Interviewer: A tryptophan near the end of the chain marks this largely helical site on our target, a DUF2384 domain-containing protein from Pseudomonadota.

The target sequence is MDLRWTAFAAICHEEFHRCAFPAELVAACGGHEDIAWATYFHLRGDALAWLSREVPALDGDTPESLLGADQADAVRHCLWSMPC

The starting nanobody is QLQLVESGGGLVQAGGSLRLSCTASGRVHVMGWFRQGPGKEREFVALIFWGKDTTYYADSVKGRFTISRDNAKNTLYLQMNSLKSEDTAVYYCAALELGYNFKNAKIYWGKGTRVTVSS

Predicted starting complex, target first:
């Protein structure tokens, strides 16, 4: 990922203070803070549930399984592609 | 069209300081620094939003590096203090020119400036 992703993640971070479960979400994202910020930005209260959900854009994989398999960029690309 | 010219790289002892500069030839909306160390992928270092001067840093450089700008000179800076051998890398300046949609922003890269931190 490049400056476009990092600038987007930084914008998502400005909203992250509203998250009621920030430490839990960062942990669920494998410590990837940028992914946690973007996941909350798009999913809000559904963020934790989404990480365990089979996602069509990920070929039916769950985000947490890809994060565990060192494929964090696949999750970033999925979050980048979501409508805002 | 938009050109980015870095300077300020060099050889420095661990614990030392170095200041990188990057001058943009035109209007920018976001600027930042990336680095690529030997045998490593390019990684984010810091960014600044040109209007608000809001800054973000990678965890590995927080408290040691300061990103800043001089609007009159259209120049981005990276003040690097308490340098470690792990900071040895080619440092790249990057800039975004935003269009109508953030996702359609154009990204521009400098050629890089080498920083070597000796022990």
């Amino acid at each position: 990922m490049d400056l476009r992703w990092t600038a987007f993640a930084a914008i998502c971070h400005e909203e992250f203070h509203r998250c009621a479960f920030p430490a839990e979400l960062v942990a669920a994202c494998g410590g990837h803070e940028d992914i946690a910020w973007a996941t909350y930005f798009h999913l809000r209260g559904d963020a934790l549930a989404w990480l365990s959900r089979e996602v069509p854009a990920l070929d039916g994989d769950t985000p947490e399984s890809l994060l565990g398999a060192d494929q964090a960029d696949a999750v970033r690309h999925c979050l980048w592609s979501m409508p805002c | 069209q938009l050109q980015l010219v870095e300077s300020g790289g060099g050889l420095v002892q661990a614990g030392g300081s170095l200041r990188l500069s990057c001058t943009a030839s035109g209007r920018v909306h976001v600027m930042g620094w990336f680095r690529q160390g030997p045998g490593k992928e390019r990684e984010f270092v810091a960014l600044i939003f040109w209007g608000k001067d809001t800054t973000y840093y990678a965890d590995s450089v927080k408290g040691r590096f300061t990103i800043s700008r001089d609007n009159a000179k259209n120049t981005l800076y990276l003040q690097m203090n308490s340098l470690k051998s792990e900071d040895t890398a080619v440092y790249y300046c990057a800039a975004l020119e935003l269009g109508y949609n953030f996702k359609n922003a154009k990204i521009y890269w400098g050629k890089g400036t080498r920083v070597t931190v000796s022990s």

How do they meet?

Designer: Every statement about binding comes from a prediction, and structures and outcomes alike are computed, not measured. Numbering is sequential along each chain. That tryptophan, W80, meets binder K103. Binder F34, F44, L47, F49, Y56, F102 and I107 cover the target helix carrying L3, R4, T6, A7, F8, A10 and I11.

Interviewer: True or false: replacing binder residues, F to L at position 102 and K to Y at position 103, strengthens binding.

Designer: False; predicted binding gets weaker. In the starting design, F102 rests on target F8 and I11, and K103 on target W80. This variant has no reliable placement, so its contacts cannot explain the decline.

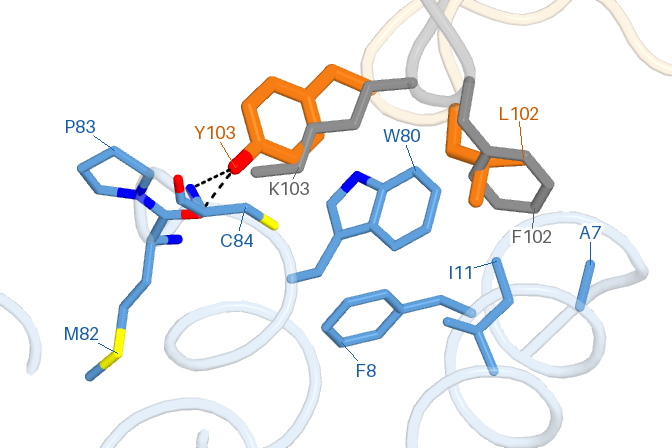
F to L at position 102 and K to Y at position 103, old side chains gray and new orange, with target residues including F8, I11 and W80 in blue. Only one of the repeated predictions is pictured each time, with dashes for its possible hydrogen bonds; the discussion ignores those that don't recur across predictions.

Interviewer: Tell me what H to D at position 29 with F to L at position 102 does to affinity.

Designer: It raises predicted affinity, making this the running best. L102 keeps target F8 and trades I11 for A7 and W80, plausibly suiting a smaller hydrophobic side chain. Position 29 has no consistent contact either way, though neither replacement is tested alone.

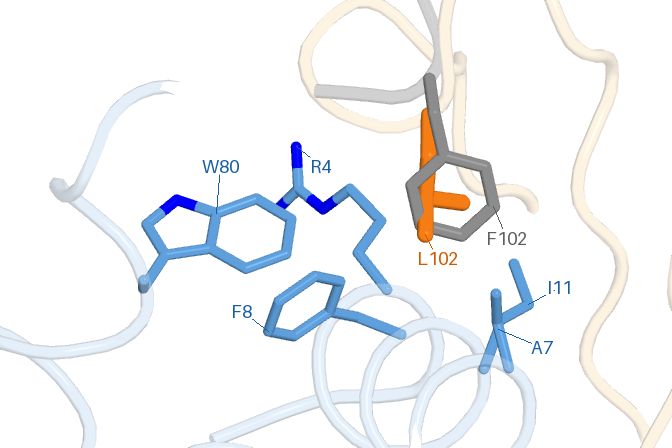
F to L at position 102, with target A7, F8, I11 and W80.

Interviewer: I'm thinking about G to L at position 32. Worth it?

Designer: Probably not; binding is predicted to fall. Glycine only grazes target L3. Leucine reaches target A7, but the binder shifts, gaining contacts with target I11, P83 and C84 while its L47 loses target L3 and T6. I infer that the helix needs the space glycine leaves.

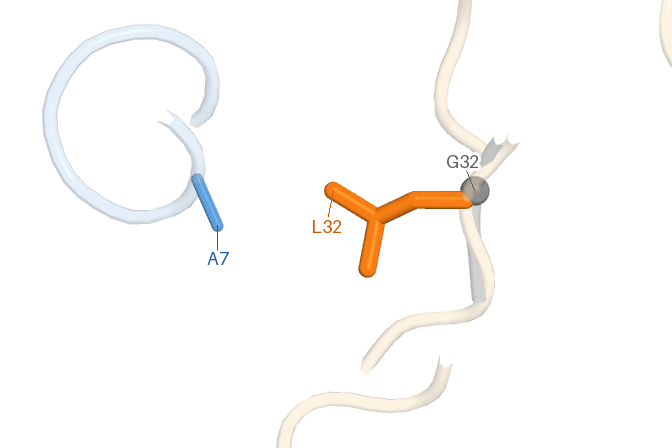
G to L at position 32 beside target A7, with the old binder laid onto the new pose.

Interviewer: Would A to L at position 95 with K to Q at position 103 outcompete the running best?

Designer: No, it is predicted to lose badly, with no dependable pose. A95 just brushes target L3, while K103 lies against target W80 and hydrogen-bonds to the backbone of W80 and M82. Leucine may crowd its surroundings, or neutral glutamine may replace lysine poorly.

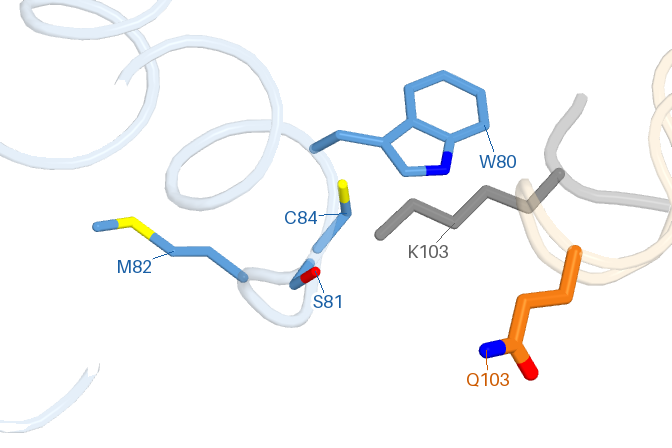
K to Q at position 103, laid onto the earlier pose, with target W80 and M82.

Interviewer: Should I expect I to L at position 107 to boost binding?

Designer: Yes, a boost is predicted, and the replacement joins the running best. Isoleucine touches target D2 and L3; leucine adds R4. The two are the same size, so branching farther from the backbone probably fits the start of the helix better.

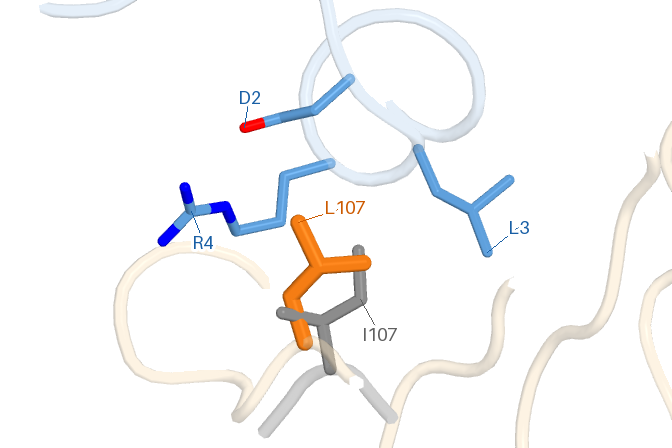
I to L at position 107, with target D2, L3 and R4.

Interviewer: True or false: D to G at position 53 with A to S at position 105 strengthens binding.

Designer: True, predicted binding improves, and both carry forward. Position 53 has no lasting target contact, and position 105 only skims target R4, before and after. The contacts do not explain this gain.

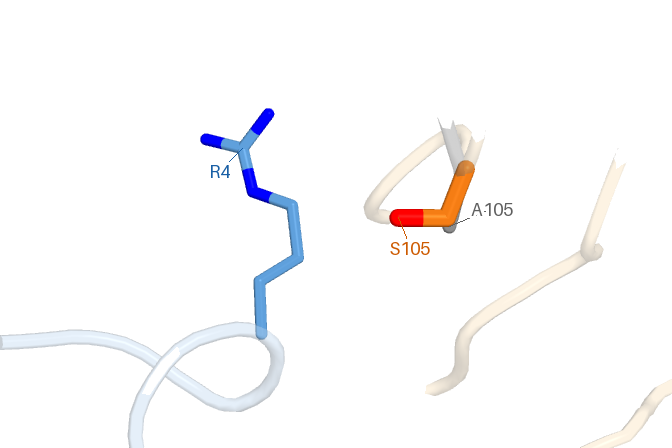
A to S at position 105, with target R4.

Interviewer: What does Y to F at position 56 with L to A at position 107 do to affinity?

Designer: It lowers predicted affinity. F56 keeps target A10 and H13 and adds T6 and W37, but lacks the hydroxyl for tyrosine's hydrogen bond to the A10 backbone. Short A107 loses leucine's contacts with target D2 and R4. Either loss could matter.

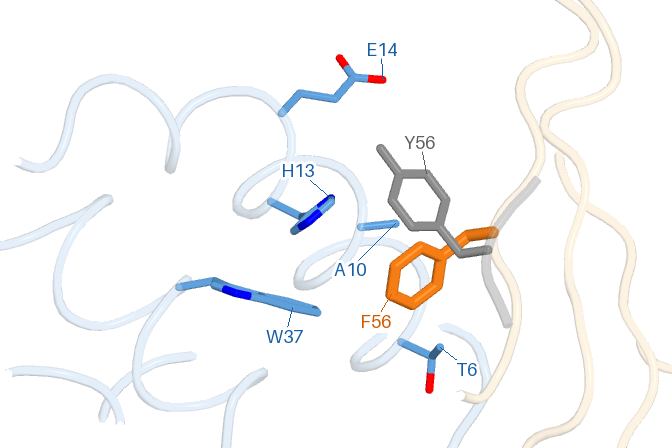
Y to F at position 56, with target T6, A10, H13 and W37.

Interviewer: Is L to W at position 47 with K to M at position 103 worth it?

Designer: Probably not; binding is predicted to fall steeply, and no trustworthy pose emerges. L47 fits against target L3 and T6, where tryptophan may be too bulky. Methionine is long like lysine but cannot donate its hydrogen bonds to target W80 and M82.

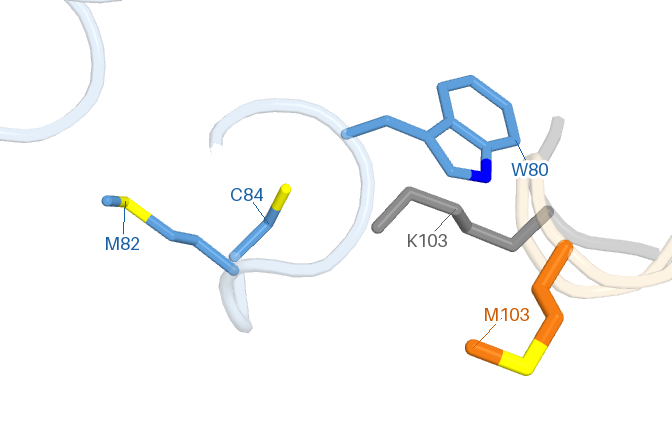
K to M at position 103, laid onto the earlier pose, with target W80, M82 and C84.

Interviewer: Would V to T at position 28 with E to R at position 97 outcompete the running best?

Designer: Plausibly not; the predictions look evenly matched, so neither is kept. Neither position steadily engages the target before or after, which may be why even a charge reversal is tolerated.

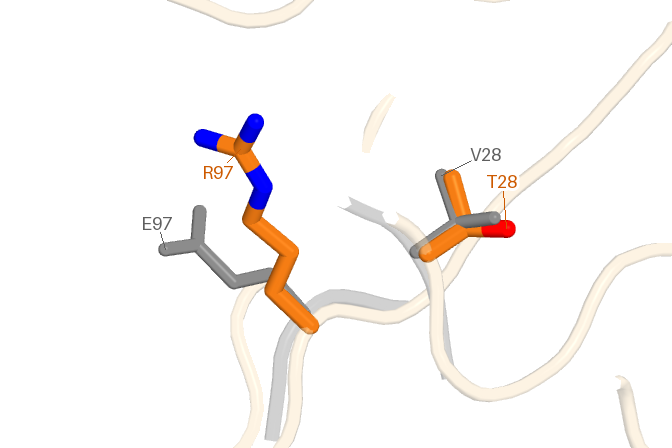
V to T at position 28 and E to R at position 97, with no target residue close enough to draw.

Interviewer: Should I expect a boost from V to I at position 30 with G to N at position 32?

Designer: No, expect a large decline. V30 sits against target L3, which G32 lightly touches. Enlarging both could crowd that leucine, though the variant's placement is too uncertain to show it.

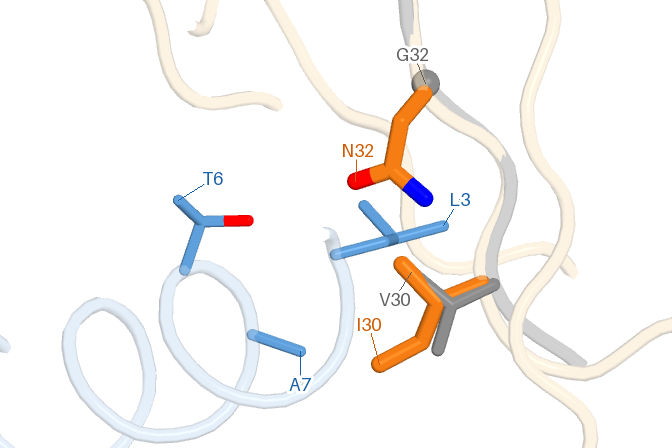
V to I at position 30 and G to N at position 32, laid onto the earlier pose, with target L3, T6 and A7.

Interviewer: True or false: F to S at position 49 strengthens binding.

Designer: False; predicted binding gets far weaker. Phenylalanine covers target A7, A10 and I11, a nonpolar patch. Serine instead hydrogen-bonds to target E14, and the binder shifts, its F34 losing target D2 and its F44 losing target T6. The new contacts apparently cannot make up for the ring.

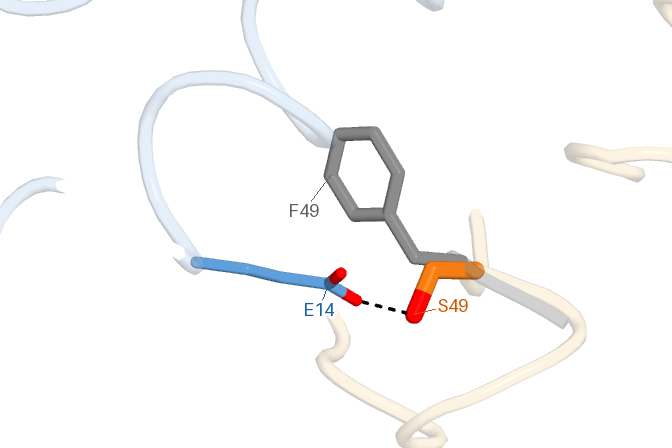
F to S at position 49 beside target E14, with the old binder laid onto the new pose.

Interviewer: Tell me what F to L at position 49 with Y to Q at position 56 does to affinity.

Designer: It lowers predicted affinity sharply, leaving no convincing pose. The original rings together cover target A7, A10, I11 and H13. Leucine and glutamine probably offer too little surface, but their effects cannot be separated.

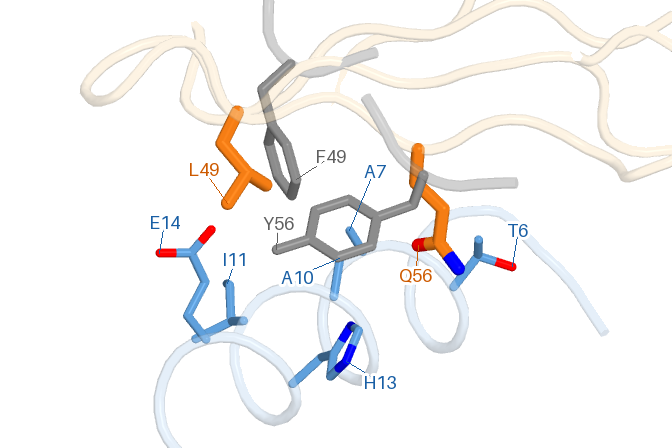
F to L at position 49 and Y to Q at position 56, with target A7, A10, I11 and H13.

Interviewer: How about G to Y at position 32 with L to V at position 102? Worth it?

Designer: Probably not; a large fall is predicted, with the pose unresolved. Tyrosine may overfill glycine's space beside target L3, while shorter valine may not span target A7, F8 and W80 as leucine does.

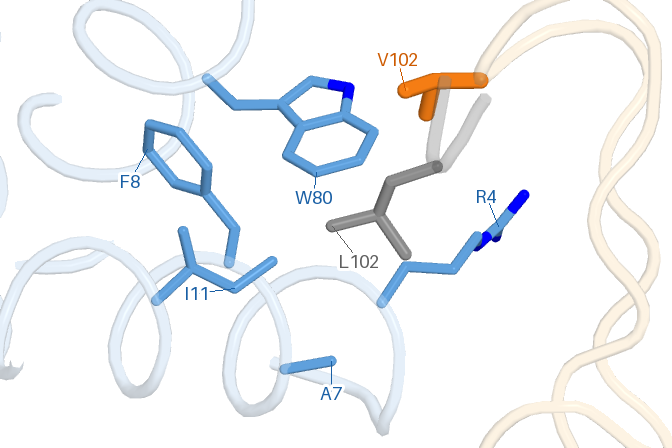
L to V at position 102, laid onto the earlier pose, with target A7, F8 and W80.

Interviewer: Would K to D at position 103 outcompete the running best?

Designer: No, it is predicted to lose by a wide margin. Lysine's hydrogen bonds to target W80 and M82 vanish, and aspartate merely grazes W80 and S81. Binder L102 also loses target A7. Backbone carbonyls suit a long, positive donor, which may explain why tyrosine, glutamine and methionine here also appear in losing designs.

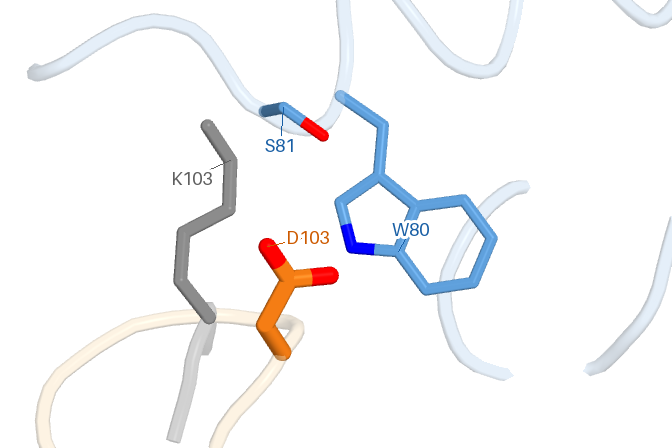
K to D at position 103 beside target W80 and S81, with the old binder laid onto the new pose.

Interviewer: Should I expect F to W at position 49 with K to E at position 52 to boost binding?

Designer: No, expect a steep decline. F49 covers target A7, A10 and I11, while K52 has no regular partner. The larger ring may not fit, or the reversed charge may interfere; without a reliable pose, that remains open.

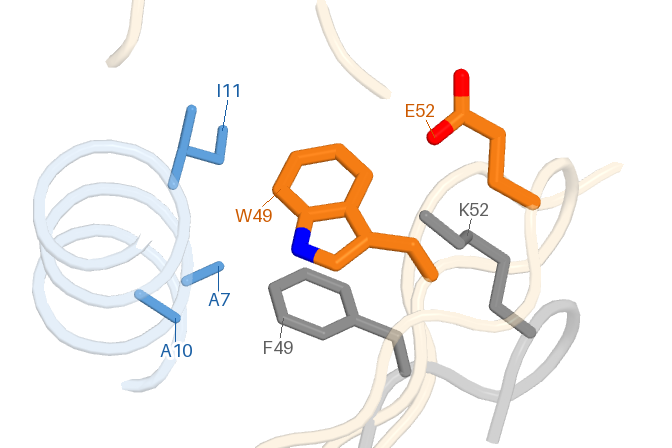
F to W at position 49 and K to E at position 52, with target A7, A10 and I11.

Interviewer: True or false: G to E at position 51 with L to E at position 107 strengthens binding.

Designer: False; predicted binding weakens. Position 51 makes no steady contact either way. E107 touches target L3 and hydrogen-bonds to the L3 and R4 backbone, but gives up leucine's packing against D2 and R4. Binder V30 also loses target L3. The bonds may not repay that loss and the cost of partly burying a charge.

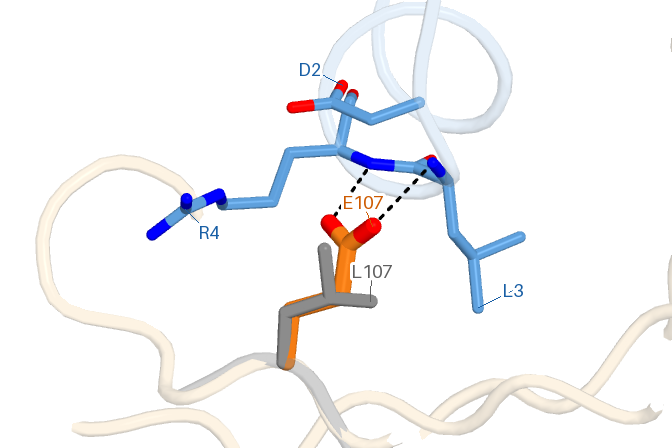
L to E at position 107, with target D2, L3 and R4.

Interviewer: What does V to L at position 30 with L to V at position 107 do to affinity?

Designer: It greatly lowers predicted affinity. L30 keeps target L3 and adds A7, while V107 keeps target R4 and trades D2 for L3. Binder L47 and A94 lose target L3, and binder F49 loses target A7. That lost packing seems to outweigh new polar contacts, including a salt bridge from binder K52 to target E14.

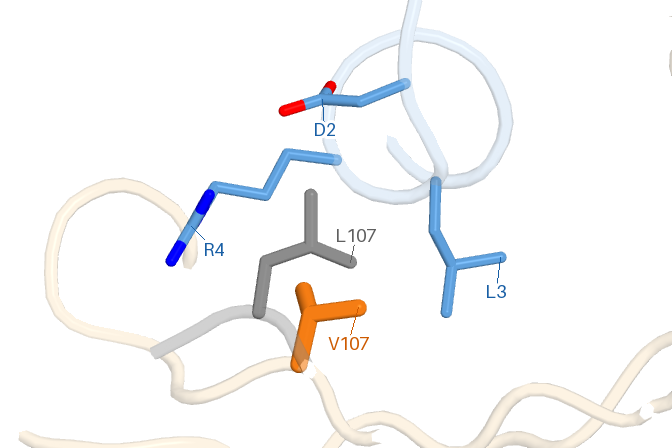
L to V at position 107, with target D2, L3 and R4.

Interviewer: Is L to I at position 47 with F to W at position 49 worth it?

Designer: Probably not; binding is predicted to drop a long way. I47 keeps target T6 but exchanges L3 for A7. W49 keeps target A7 and I11 but misses A10, and binder V30 loses target L3. Both replacements stay hydrophobic, suggesting that shape matters too.

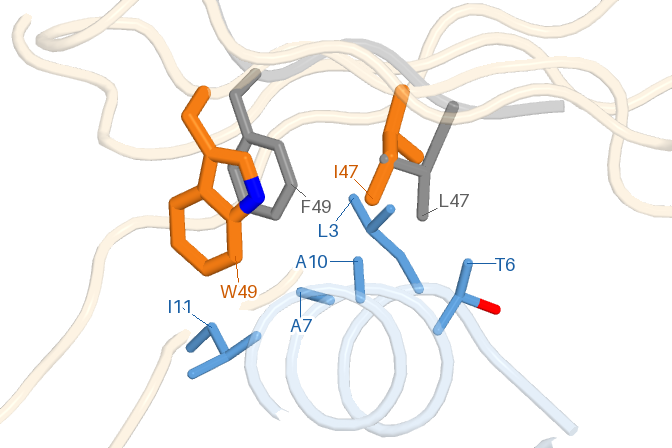
L to I at position 47 and F to W at position 49, with target L3, T6, A7, A10 and I11.

Interviewer: Which design comes out best overall?

Designer: The one carrying H to D at position 29, D to G at position 53, F to L at position 102, A to S at position 105 and I to L at position 107. It is predicted to bind far better than the start, with a confidently modelled interface.

Its sequence is QLQLVESGGGLVQAGGSLRLSCTASGRVDVMGWFRQGPGKEREFVALIFWGKGTTYYADSVKGRFTISRDNAKNTLYLQMNSLKSEDTAVYYCAALELGYNLKNSKLYWGKGTRVTVSS

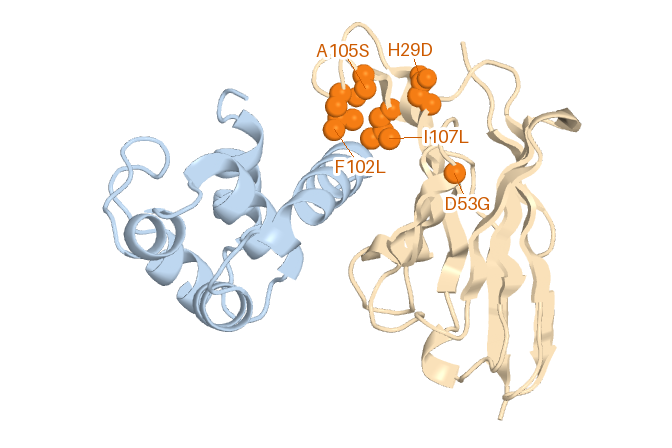
The whole final complex, target pale blue and binder pale orange, with side chains that differ from the start as orange spheres.

Interviewer: What does this target want from a binder?

Designer: The predictions favor closely fitted hydrophobic side chains along its first helix. Binder V30, F34, L47, A94 and L96 surround target L3, with G32 leaving room, and binder F44 meets target T6. They favor phenylalanine at position 49 over target A7, A10 and I11, and leucine at position 107 against target D2 and R4. At the tryptophan, they favor lysine at position 103, bonding to the backbone of target W80 and M82. Binder L102, spanning target A7, F8 and W80, and binder Y56, bonding to target A10, also look useful, though only paired replacements support them.

They disfavor bulk at position 32, a small polar residue at 49, an acid at 103, and trading snug packing for extra polar contacts.